Engineer: The surface to be covered belongs to a zinc finger domain-containing protein from Eubacteriales. It is a patchwork of exposed aromatic and other apolar side chains, ringed by acidic residues and stretches of open backbone. The binder is an 87-residue, three-helix minibinder. These are the starting sequences.

Target: MDQVVFCQSCGMPLESDDVKGTEKDGSKSECYCSYCYQNGGFTQDITMDEMIEINLNYLDEWNKGAEQKVTVEQAREQLRQFLPTLKRWQP
Starting binder: QLSLKELMPALFRYFFQMAYILDKIRASGDKKELREQKRIFRKAGRRLFRRIRKAIRANEGTEEARRAARETARVRRQMAEKIARDQ

Predicted structure:
């Protein structure tokens, strides 16, 4: 059965090897996307809240034509509930 | 197998990451990298949409499935437009 693996940093689905990051030895990461993780390390030194705010800049674009629009607070809360379940953001 | 309740938020997160990354690459002026990342996001997107369509069929007849079908069609068009933008 097909399984989806989510990037343990940003939460996007890792649907192909092309979006997977790399470990120090060049092998594909099983946990992180290439935009978050390269050569065994994270590409950006940001907090979870900073990542959330970057994503929220695109909420208006998502909402264009939406049958039910998502407010900024609803989107922020969804991400604040989801991201802490990911490996990168756990203490 | 993920449910629609998990897949539709995953589409949300995918859209944000795609839009952010493509905008960053466009700002850099690296057209070769932009072309490659467009190809990569189109491939991954097709796979995600296939997975969502499977979940919609599994819930056929429900309002949840009908709403997911409408939202997925809308997002697919928006992603195609975002990807097609050259600069």
């Amino acid at each position: 059965m097909d399984q989806v693996v989510f990037c343990q940093s940003c939460g996007m689905p890792l649907e192909s090897d092309d979006v997977k990051g790399t470990e120090k030895d060049g092998s594909k990461s099983e946990c992180y996307c290439s935009y978050c993780y390269q050569n065994g390390g994270f590409t950006q030194d940001i907090t979870m809240d900073e990542m959330i705010e970057i994503n929220l800049n695109y909420l208006d674009e998502w909402n264009k034509g939406a049958e039910q629009k998502v407010t900024v607070e609803q989107a922020r809360e969804q991400l604040r509930q989801f991201l802490p379940t990911l490996k990168r953001w756990q203490p | 197998q993920l449910s629609l309740k998990e897949l539709m938020p995953a589409l949300f997160r995918y859209f944000f990451q795609m839009a952010y990354i493509l905008d960053k690459i466009r700002a850099s002026g690296d057209k070769k990298e932009l072309r490659e990342q467009k190809r990569i996001f189109r491939k991954a997107g097709r796979r995600l949409f296939r997975r969502i369509r499977k979940a919609i069929r599994a819930n056929e007849g429900t309002e949840e499935a009908r709403r997911a079908a409408r939202e997925t069609a809308r997002v697919r068009r928006q992603m195609a437009e975002k990807i097609a933008r050259d600069q």

Analyst: One caution applies throughout: the structures and the binding effects discussed here are all computed, and none has been measured. In the starting model, helix 1 of the binder lies along the target's Y58, L59 and W62. Helix 2 sets basic residues against the target's D18 and E15, and helix 3 reaches the target's E61 to E67 stretch.

Engineer: The first candidate is Q17F, in helix 1. What does Q17 do there?

Analyst: Q17 lies against the target's C10 and M12. With phenylalanine, predicted affinity falls, so the baseline stays as it is. F17 keeps both contacts and adds the target's Y35, but binder R13 loses its packing on G11 and L48 its packing on E15. A bulky apolar ring may suit this spot less well than a polar chain.

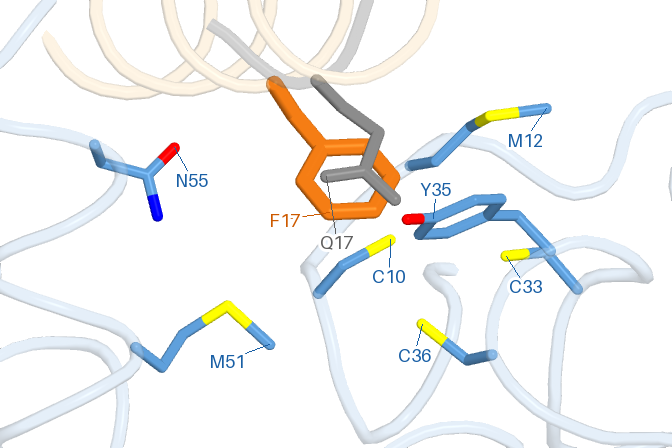
Close-up of Q17F, with the old side chain in gray, the new one in orange and target residues including C10, M12 and Y35 in blue. Here and below, any dashes link polar atoms that lie close in one sampled model; the text follows the consensus of the predictions, so the two can differ.

Engineer: Next is A10P, near the start of helix 1.

Analyst: A10 is a small residue resting on the target's F6. The proline candidate is less likely to bind, by the model, and is not kept. P10 still meets F6, but binder L2 no longer does, and R13 loses its hydrogen bond to the backbone of G11. Proline generally fits poorly within a helix, which may be what disturbs its neighbors.

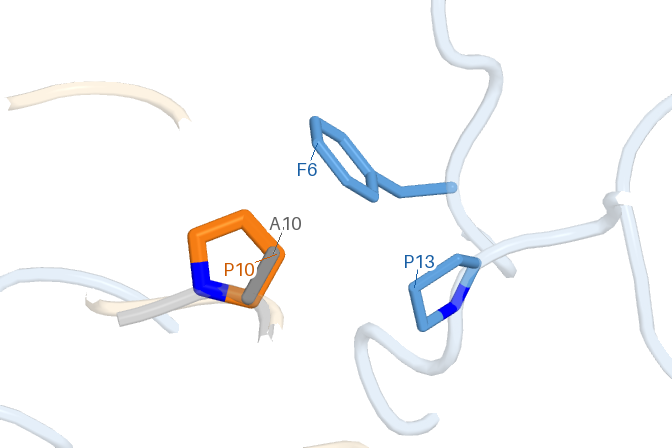
Close-up of A10P beside the target's F6 and P13.

Engineer: Then Y20V, further along helix 1.

Analyst: Y20 packs against the target's I54 and Y58 and hydrogen-bonds to Q44. The predicted effect is neutral, and the baseline is unchanged. V20 still covers I54 and Y58 but has no hydroxyl, so the bond to Q44 goes. That bond seems to add little in the model.

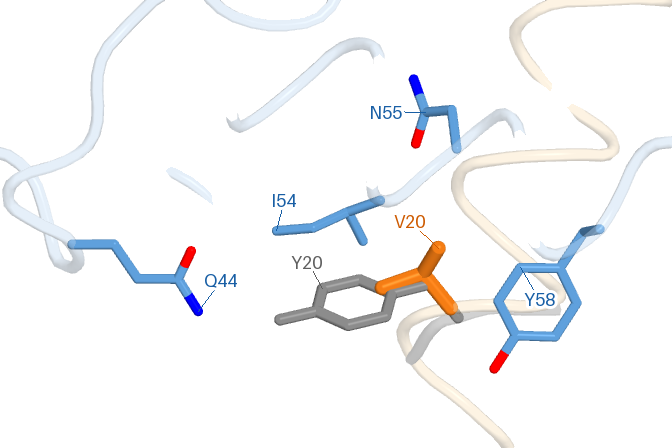
Close-up of Y20V with the target's Q44, I54 and Y58.

Engineer: The next candidate has three replacements: A10N, R51Q and R74A.

Analyst: A10 touches the target's F6. R51, in helix 2, meets V4 and forms a salt bridge with E15. R74, in helix 3, hydrogen-bonds to the backbone of W62 and K64 and lies over G65 and A66. Together the replacements are expected to hurt badly, and none is kept. N10 still reaches F6, but Q51 loses the salt bridge and A74 retains only a trace of contact with G65. Binder L2 also comes away from V4 and F6. Losing a charge pair and backbone bonds at once is a plausible cause, though the three shares can't be separated.

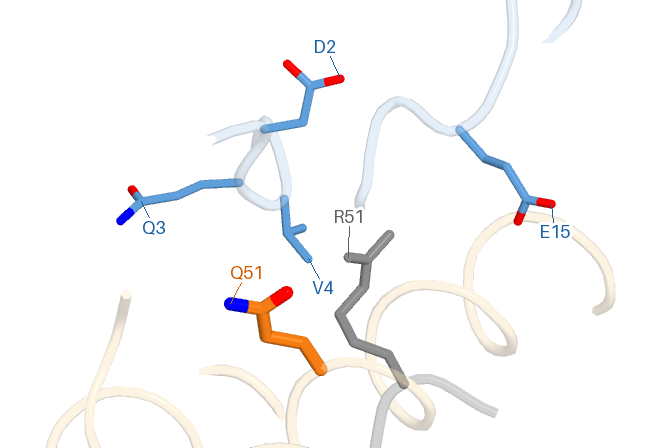
Close-up of R51Q with the target's V4 and E15.

Engineer: What about F12W, in helix 1?

Analyst: F12 sits among the target's L59, W62, A75 and Q78. The candidate is predicted to bind about as tightly as the baseline, which stays. W12 gives up L59 and gains V70, one apolar neighbor for another, which fits a level result.

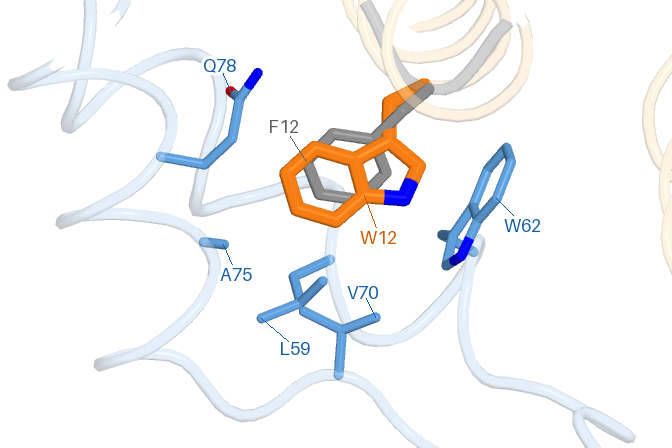
Close-up of F12W with the target's L59, W62, V70, A75 and Q78.

Engineer: Now V75M, in helix 3.

Analyst: V75 packs against the target's W62. Here predicted affinity rises, and M75 joins the baseline. M75 makes the same direct contact. Elsewhere, binder L11 now reaches W62 and R51 hydrogen-bonds to the backbone of D2, while K82 loses its packing on E61. The contacts at position 75 itself don't explain the gain.

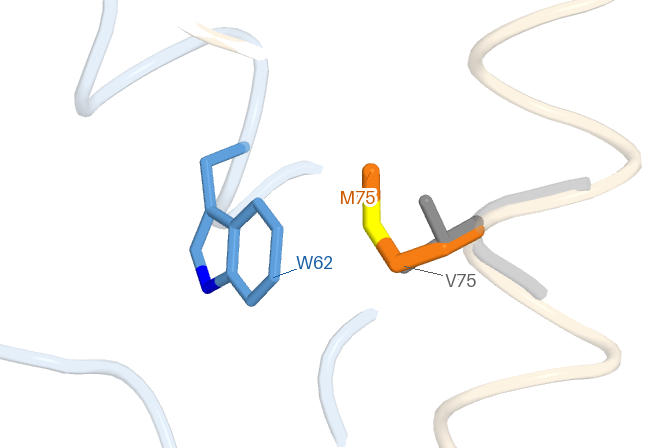
Close-up of V75M against the target's W62.

Engineer: Y14F follows, in helix 1.

Analyst: Y14 lies on the target's M12 and P13, with no hydrogen bond to the target. The model sees no real change, so tyrosine remains. F14 covers the same two residues, which suggests that the ring matters here more than the hydroxyl.

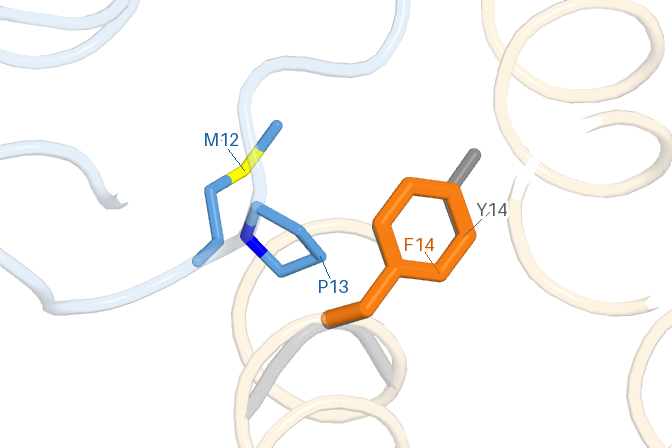
Close-up of Y14F over the target's M12 and P13.

Engineer: Another triple: L2A, F12M and L48E.

Analyst: L2, in the leading loop, covers the target's V4 and F6. F12 meets L59, W62, A75 and Q78, and L48, in helix 2, sits on P13 and E15. The combined predicted effect is close to nil, and the baseline holds. A2 loses its target contacts, M12 keeps W62 and A75 and adds V70, and E48 places a negative charge near the target's E15. R47 gains a salt bridge with E15, while R13 loses its bond to the G11 backbone. Gains and losses may be offsetting, but the candidate can't show which replacement does what.

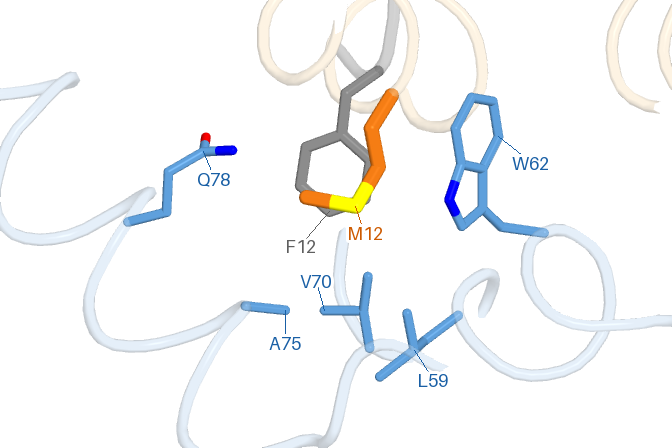
Close-up of F12M with the target's L59, W62, V70, A75 and Q78.

Engineer: And L11A, L48V and R85K together?

Analyst: L11, in helix 1, packs on the target's W62. L48 covers P13 and E15, and R85, in the trailing loop, only grazes E61. As a set, they are predicted to bind more weakly, and all three are dropped. A11 nearly loses W62, V48 keeps both of its contacts, and K85 forms a salt bridge with E61. The lost apolar cover on W62 is a reasonable suspect, but no candidate isolates it.

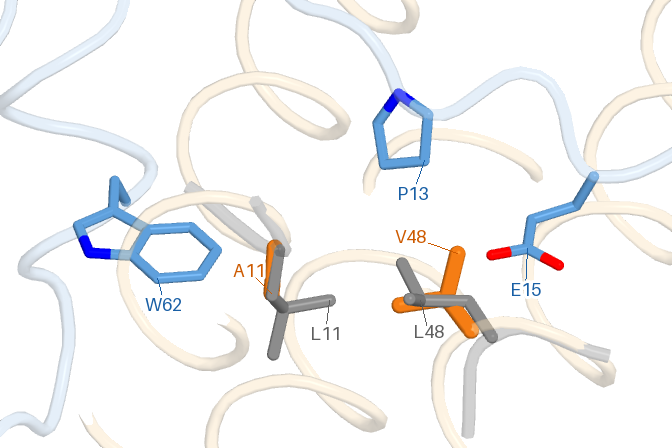
Close-up of L48V and L11A with the target's P13, E15 and W62.

Engineer: F12M now comes up alone.

Analyst: F12 still touches the target's L59, W62, A75 and Q78. This time the candidate is more likely to bind, by the model, and M12 enters the baseline. Yet M12 packs only on W62, so the contact list shrinks while the prediction improves. The contacts don't account for that.

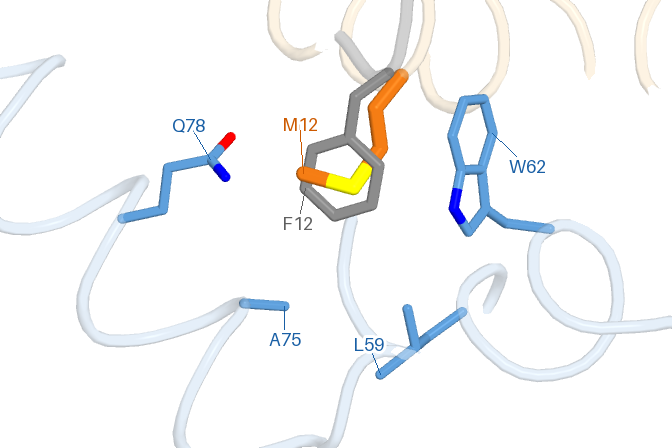
Close-up of F12M with the target's L59, W62, A75 and Q78.

Engineer: E71D is next, in helix 3.

Analyst: E71 has no steady contact with the target. The outcome is level, and glutamate stays. D71 makes no contact either, although binder R74 loses one of its hydrogen bonds, the one to the backbone of K64. Keeping the same charge at a spot that doesn't touch the target would be expected to matter little.

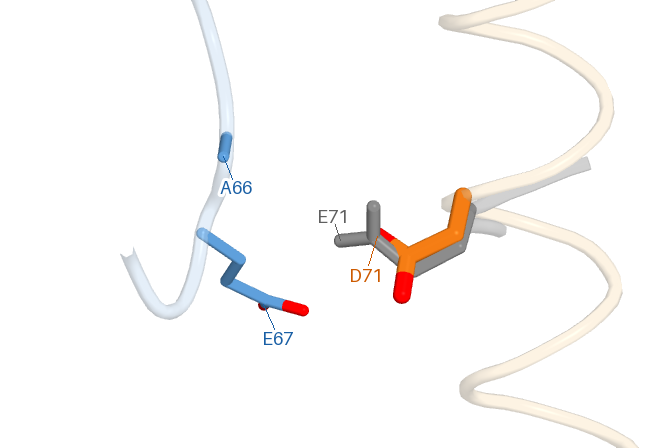
Close-up of E71D near the target's A66 and E67.

Engineer: Now F15R, in helix 1.

Analyst: F15 packs on the target's E61 and W62. The predicted effect is negative, and F15 is retained. R15 forms a salt bridge with E61 and still touches W62. The new charge pair evidently doesn't make up for the lost aromatic ring, perhaps because a charged chain is a poorer partner for the apolar surface here.

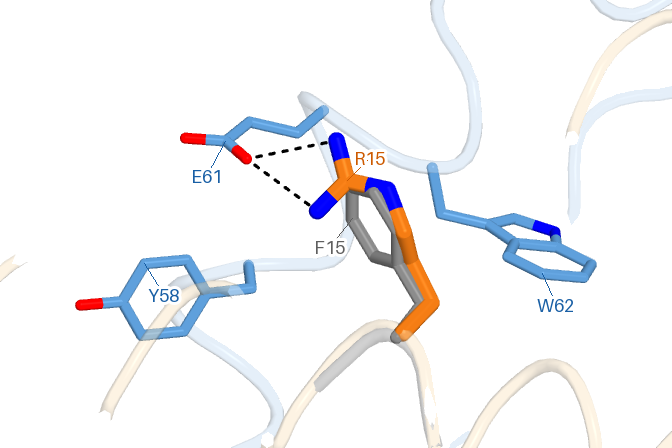
Close-up of F15R with the target's Y58, E61 and W62.

Engineer: K82Y, in helix 3?

Analyst: K82 forms a salt bridge with the target's E61. Predicted affinity barely moves, so lysine stays. Y82 packs on E61 instead, giving up the charge pair, and binder D23 no longer sits close to that same acidic residue. These shifts may cancel.

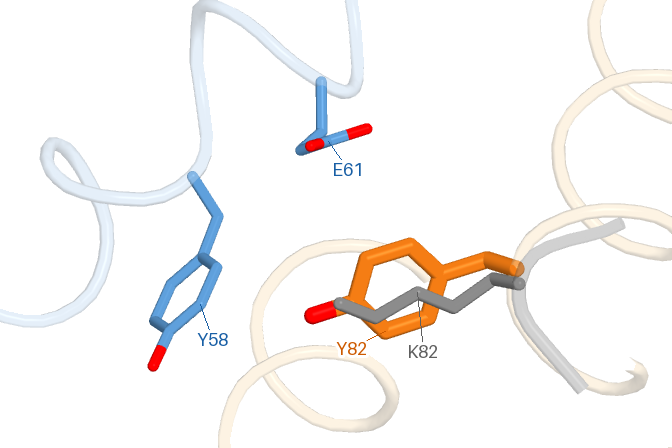
Close-up of K82Y with the target's Y58 and E61.

Engineer: Then F16W, at the center of helix 1's contact face.

Analyst: F16 fills a space among the target's N55, Y58 and L59. With tryptophan, the candidate is predicted to bind more weakly, and the baseline is kept. W16 holds those three contacts, adds A75 and L79, and hydrogen-bonds to the backbone of Y58. More contacts but a worse prediction may mean that the larger side chain fits at some cost.

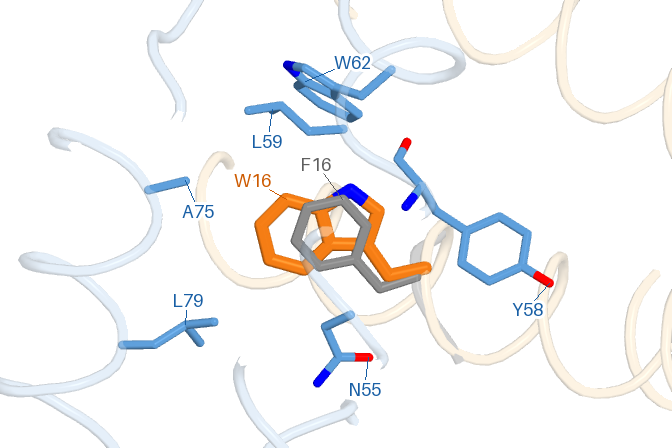
Close-up of F16W with the target's N55, Y58, L59, A75 and L79.

Engineer: R70F, in helix 3?

Analyst: R70 forms a salt bridge with the target's E67. The prediction is essentially unchanged, and arginine remains. F70 packs on E67 without a charge pair, but binder R66 forms its own salt bridge there, which may compensate.

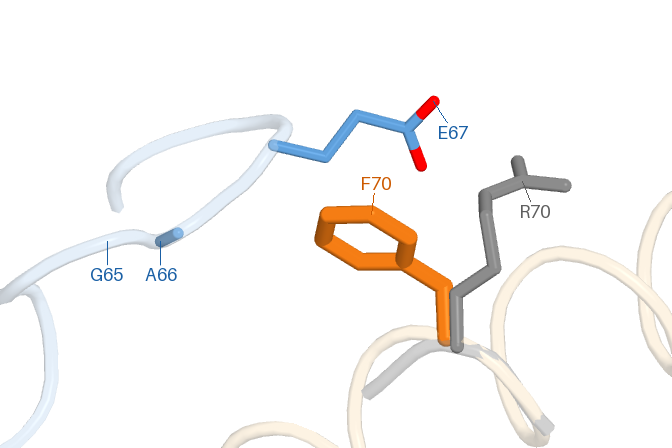
Close-up of R70F with the target's G65, A66 and E67.

Engineer: Back to position 20, with Y20F.

Analyst: Y20 still bonds to the target's Q44 and packs on I54 and Y58. Once more the model calls it even, and tyrosine stays. F20 keeps the packing and loses the hydrogen bond, just as V20 does, so the apolar contact seems to be enough.

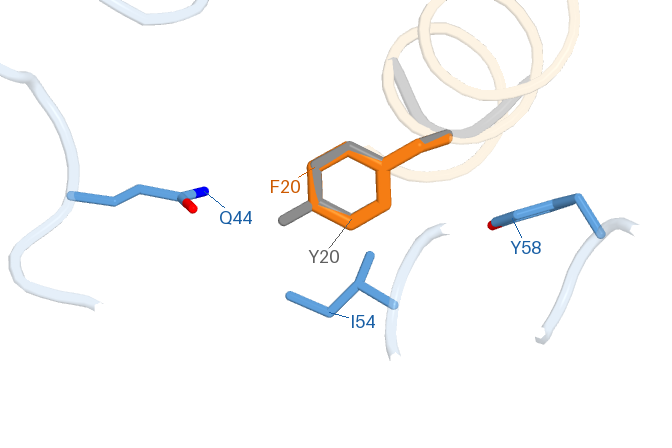
Close-up of Y20F with the target's Q44, I54 and Y58.

Engineer: The next candidate combines Q17K, M75V and Q78N.

Analyst: In the current baseline, Q17 touches the target's C10, M12 and Y35, M75 packs on W62, and Q78, in helix 3, only brushes E61 and K64. Together the replacements are expected to help, and all three are carried forward. K17 and V75 keep their predecessors' contacts. N78 hydrogen-bonds to the backbone of E61, W62 and K64, and binder E81 forms a salt bridge with K64. The new polar bonds are a likely contributor, but the candidate doesn't isolate them.

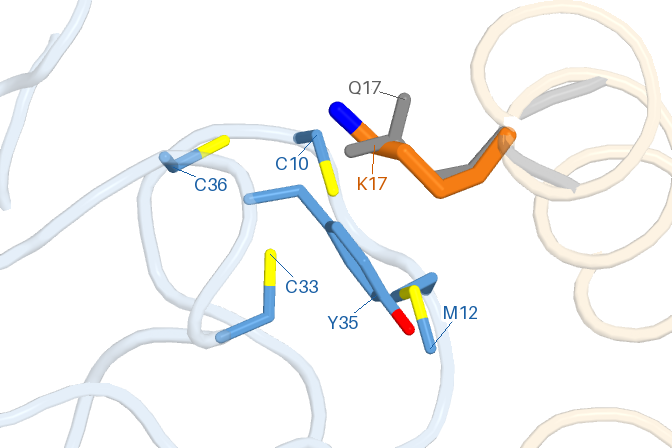
Close-up of Q17K with the target's C10, M12 and Y35.

Engineer: And last, A19G, in helix 1.

Analyst: A19 rests on the target's Y58. The predicted effect is flat, and alanine stays. G19 has no side chain and scarcely meets Y58, so that small contact appears to carry little weight.

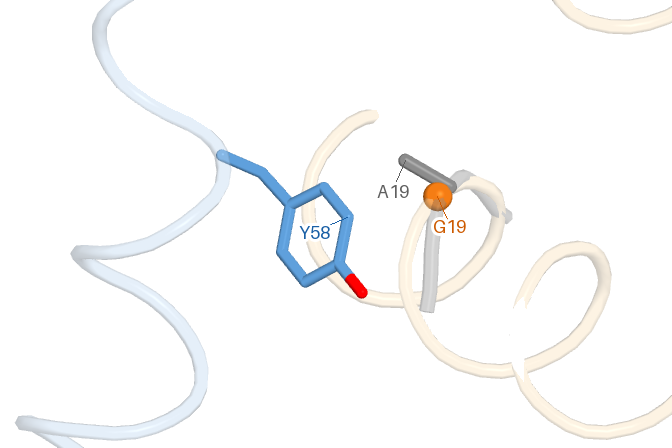
Close-up of A19G beside the target's Y58.

Engineer: Which design stands at the end?

Analyst: The Q17K, M75V and Q78N candidate does. Since position 75 is back to valine, it differs from the start by F12M, Q17K and Q78N, and it is predicted to bind far more tightly than the starting design.

Final binder: QLSLKELMPALMRYFFKMAYILDKIRASGDKKELREQKRIFRKAGRRLFRRIRKAIRANEGTEEARRAARETARVRRNMAEKIARDQ

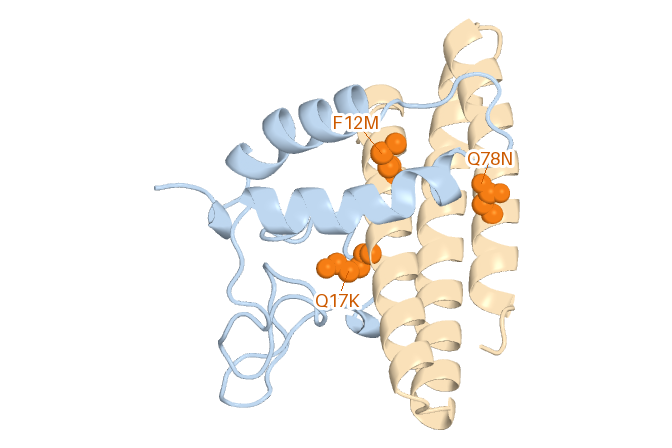
The whole final complex, with the target in pale blue, the binder in pale orange and the side chains that differ from the start as orange spheres.

Engineer: What does this target want from a binder?

Analyst: The predictions favor an apolar face on helix 1 against the target's Y58, L59 and W62. Phenylalanine is preferred at 15 over arginine and at 16 over tryptophan. Methionine does well at 12, and leucine at 11 looks useful, though its loss is tested only in company. Position 20 needs apolar cover more than a hydroxyl, and 14 tolerates tyrosine or phenylalanine.

Around that face, the contacts suggest basic residues opposite the acidic ones: R39 and K43 near D18, and R51 near E15. The first two are never varied, and R51 only within a damaging triple. Single charge pairs at 70 and 82 look replaceable. Along helix 3, side chains that bond to the target's open backbone, such as R74 and N78, look valuable, again on combined evidence.

What to avoid is proline at 10, phenylalanine at 17 and extra bulk at 16. Position 75 stays unsettled, since methionine helps alone, yet valine returns within a better combination. A longer contact list is also no guarantee: W16 gains contacts and is predicted to do worse, while M12 loses some and is predicted to do better.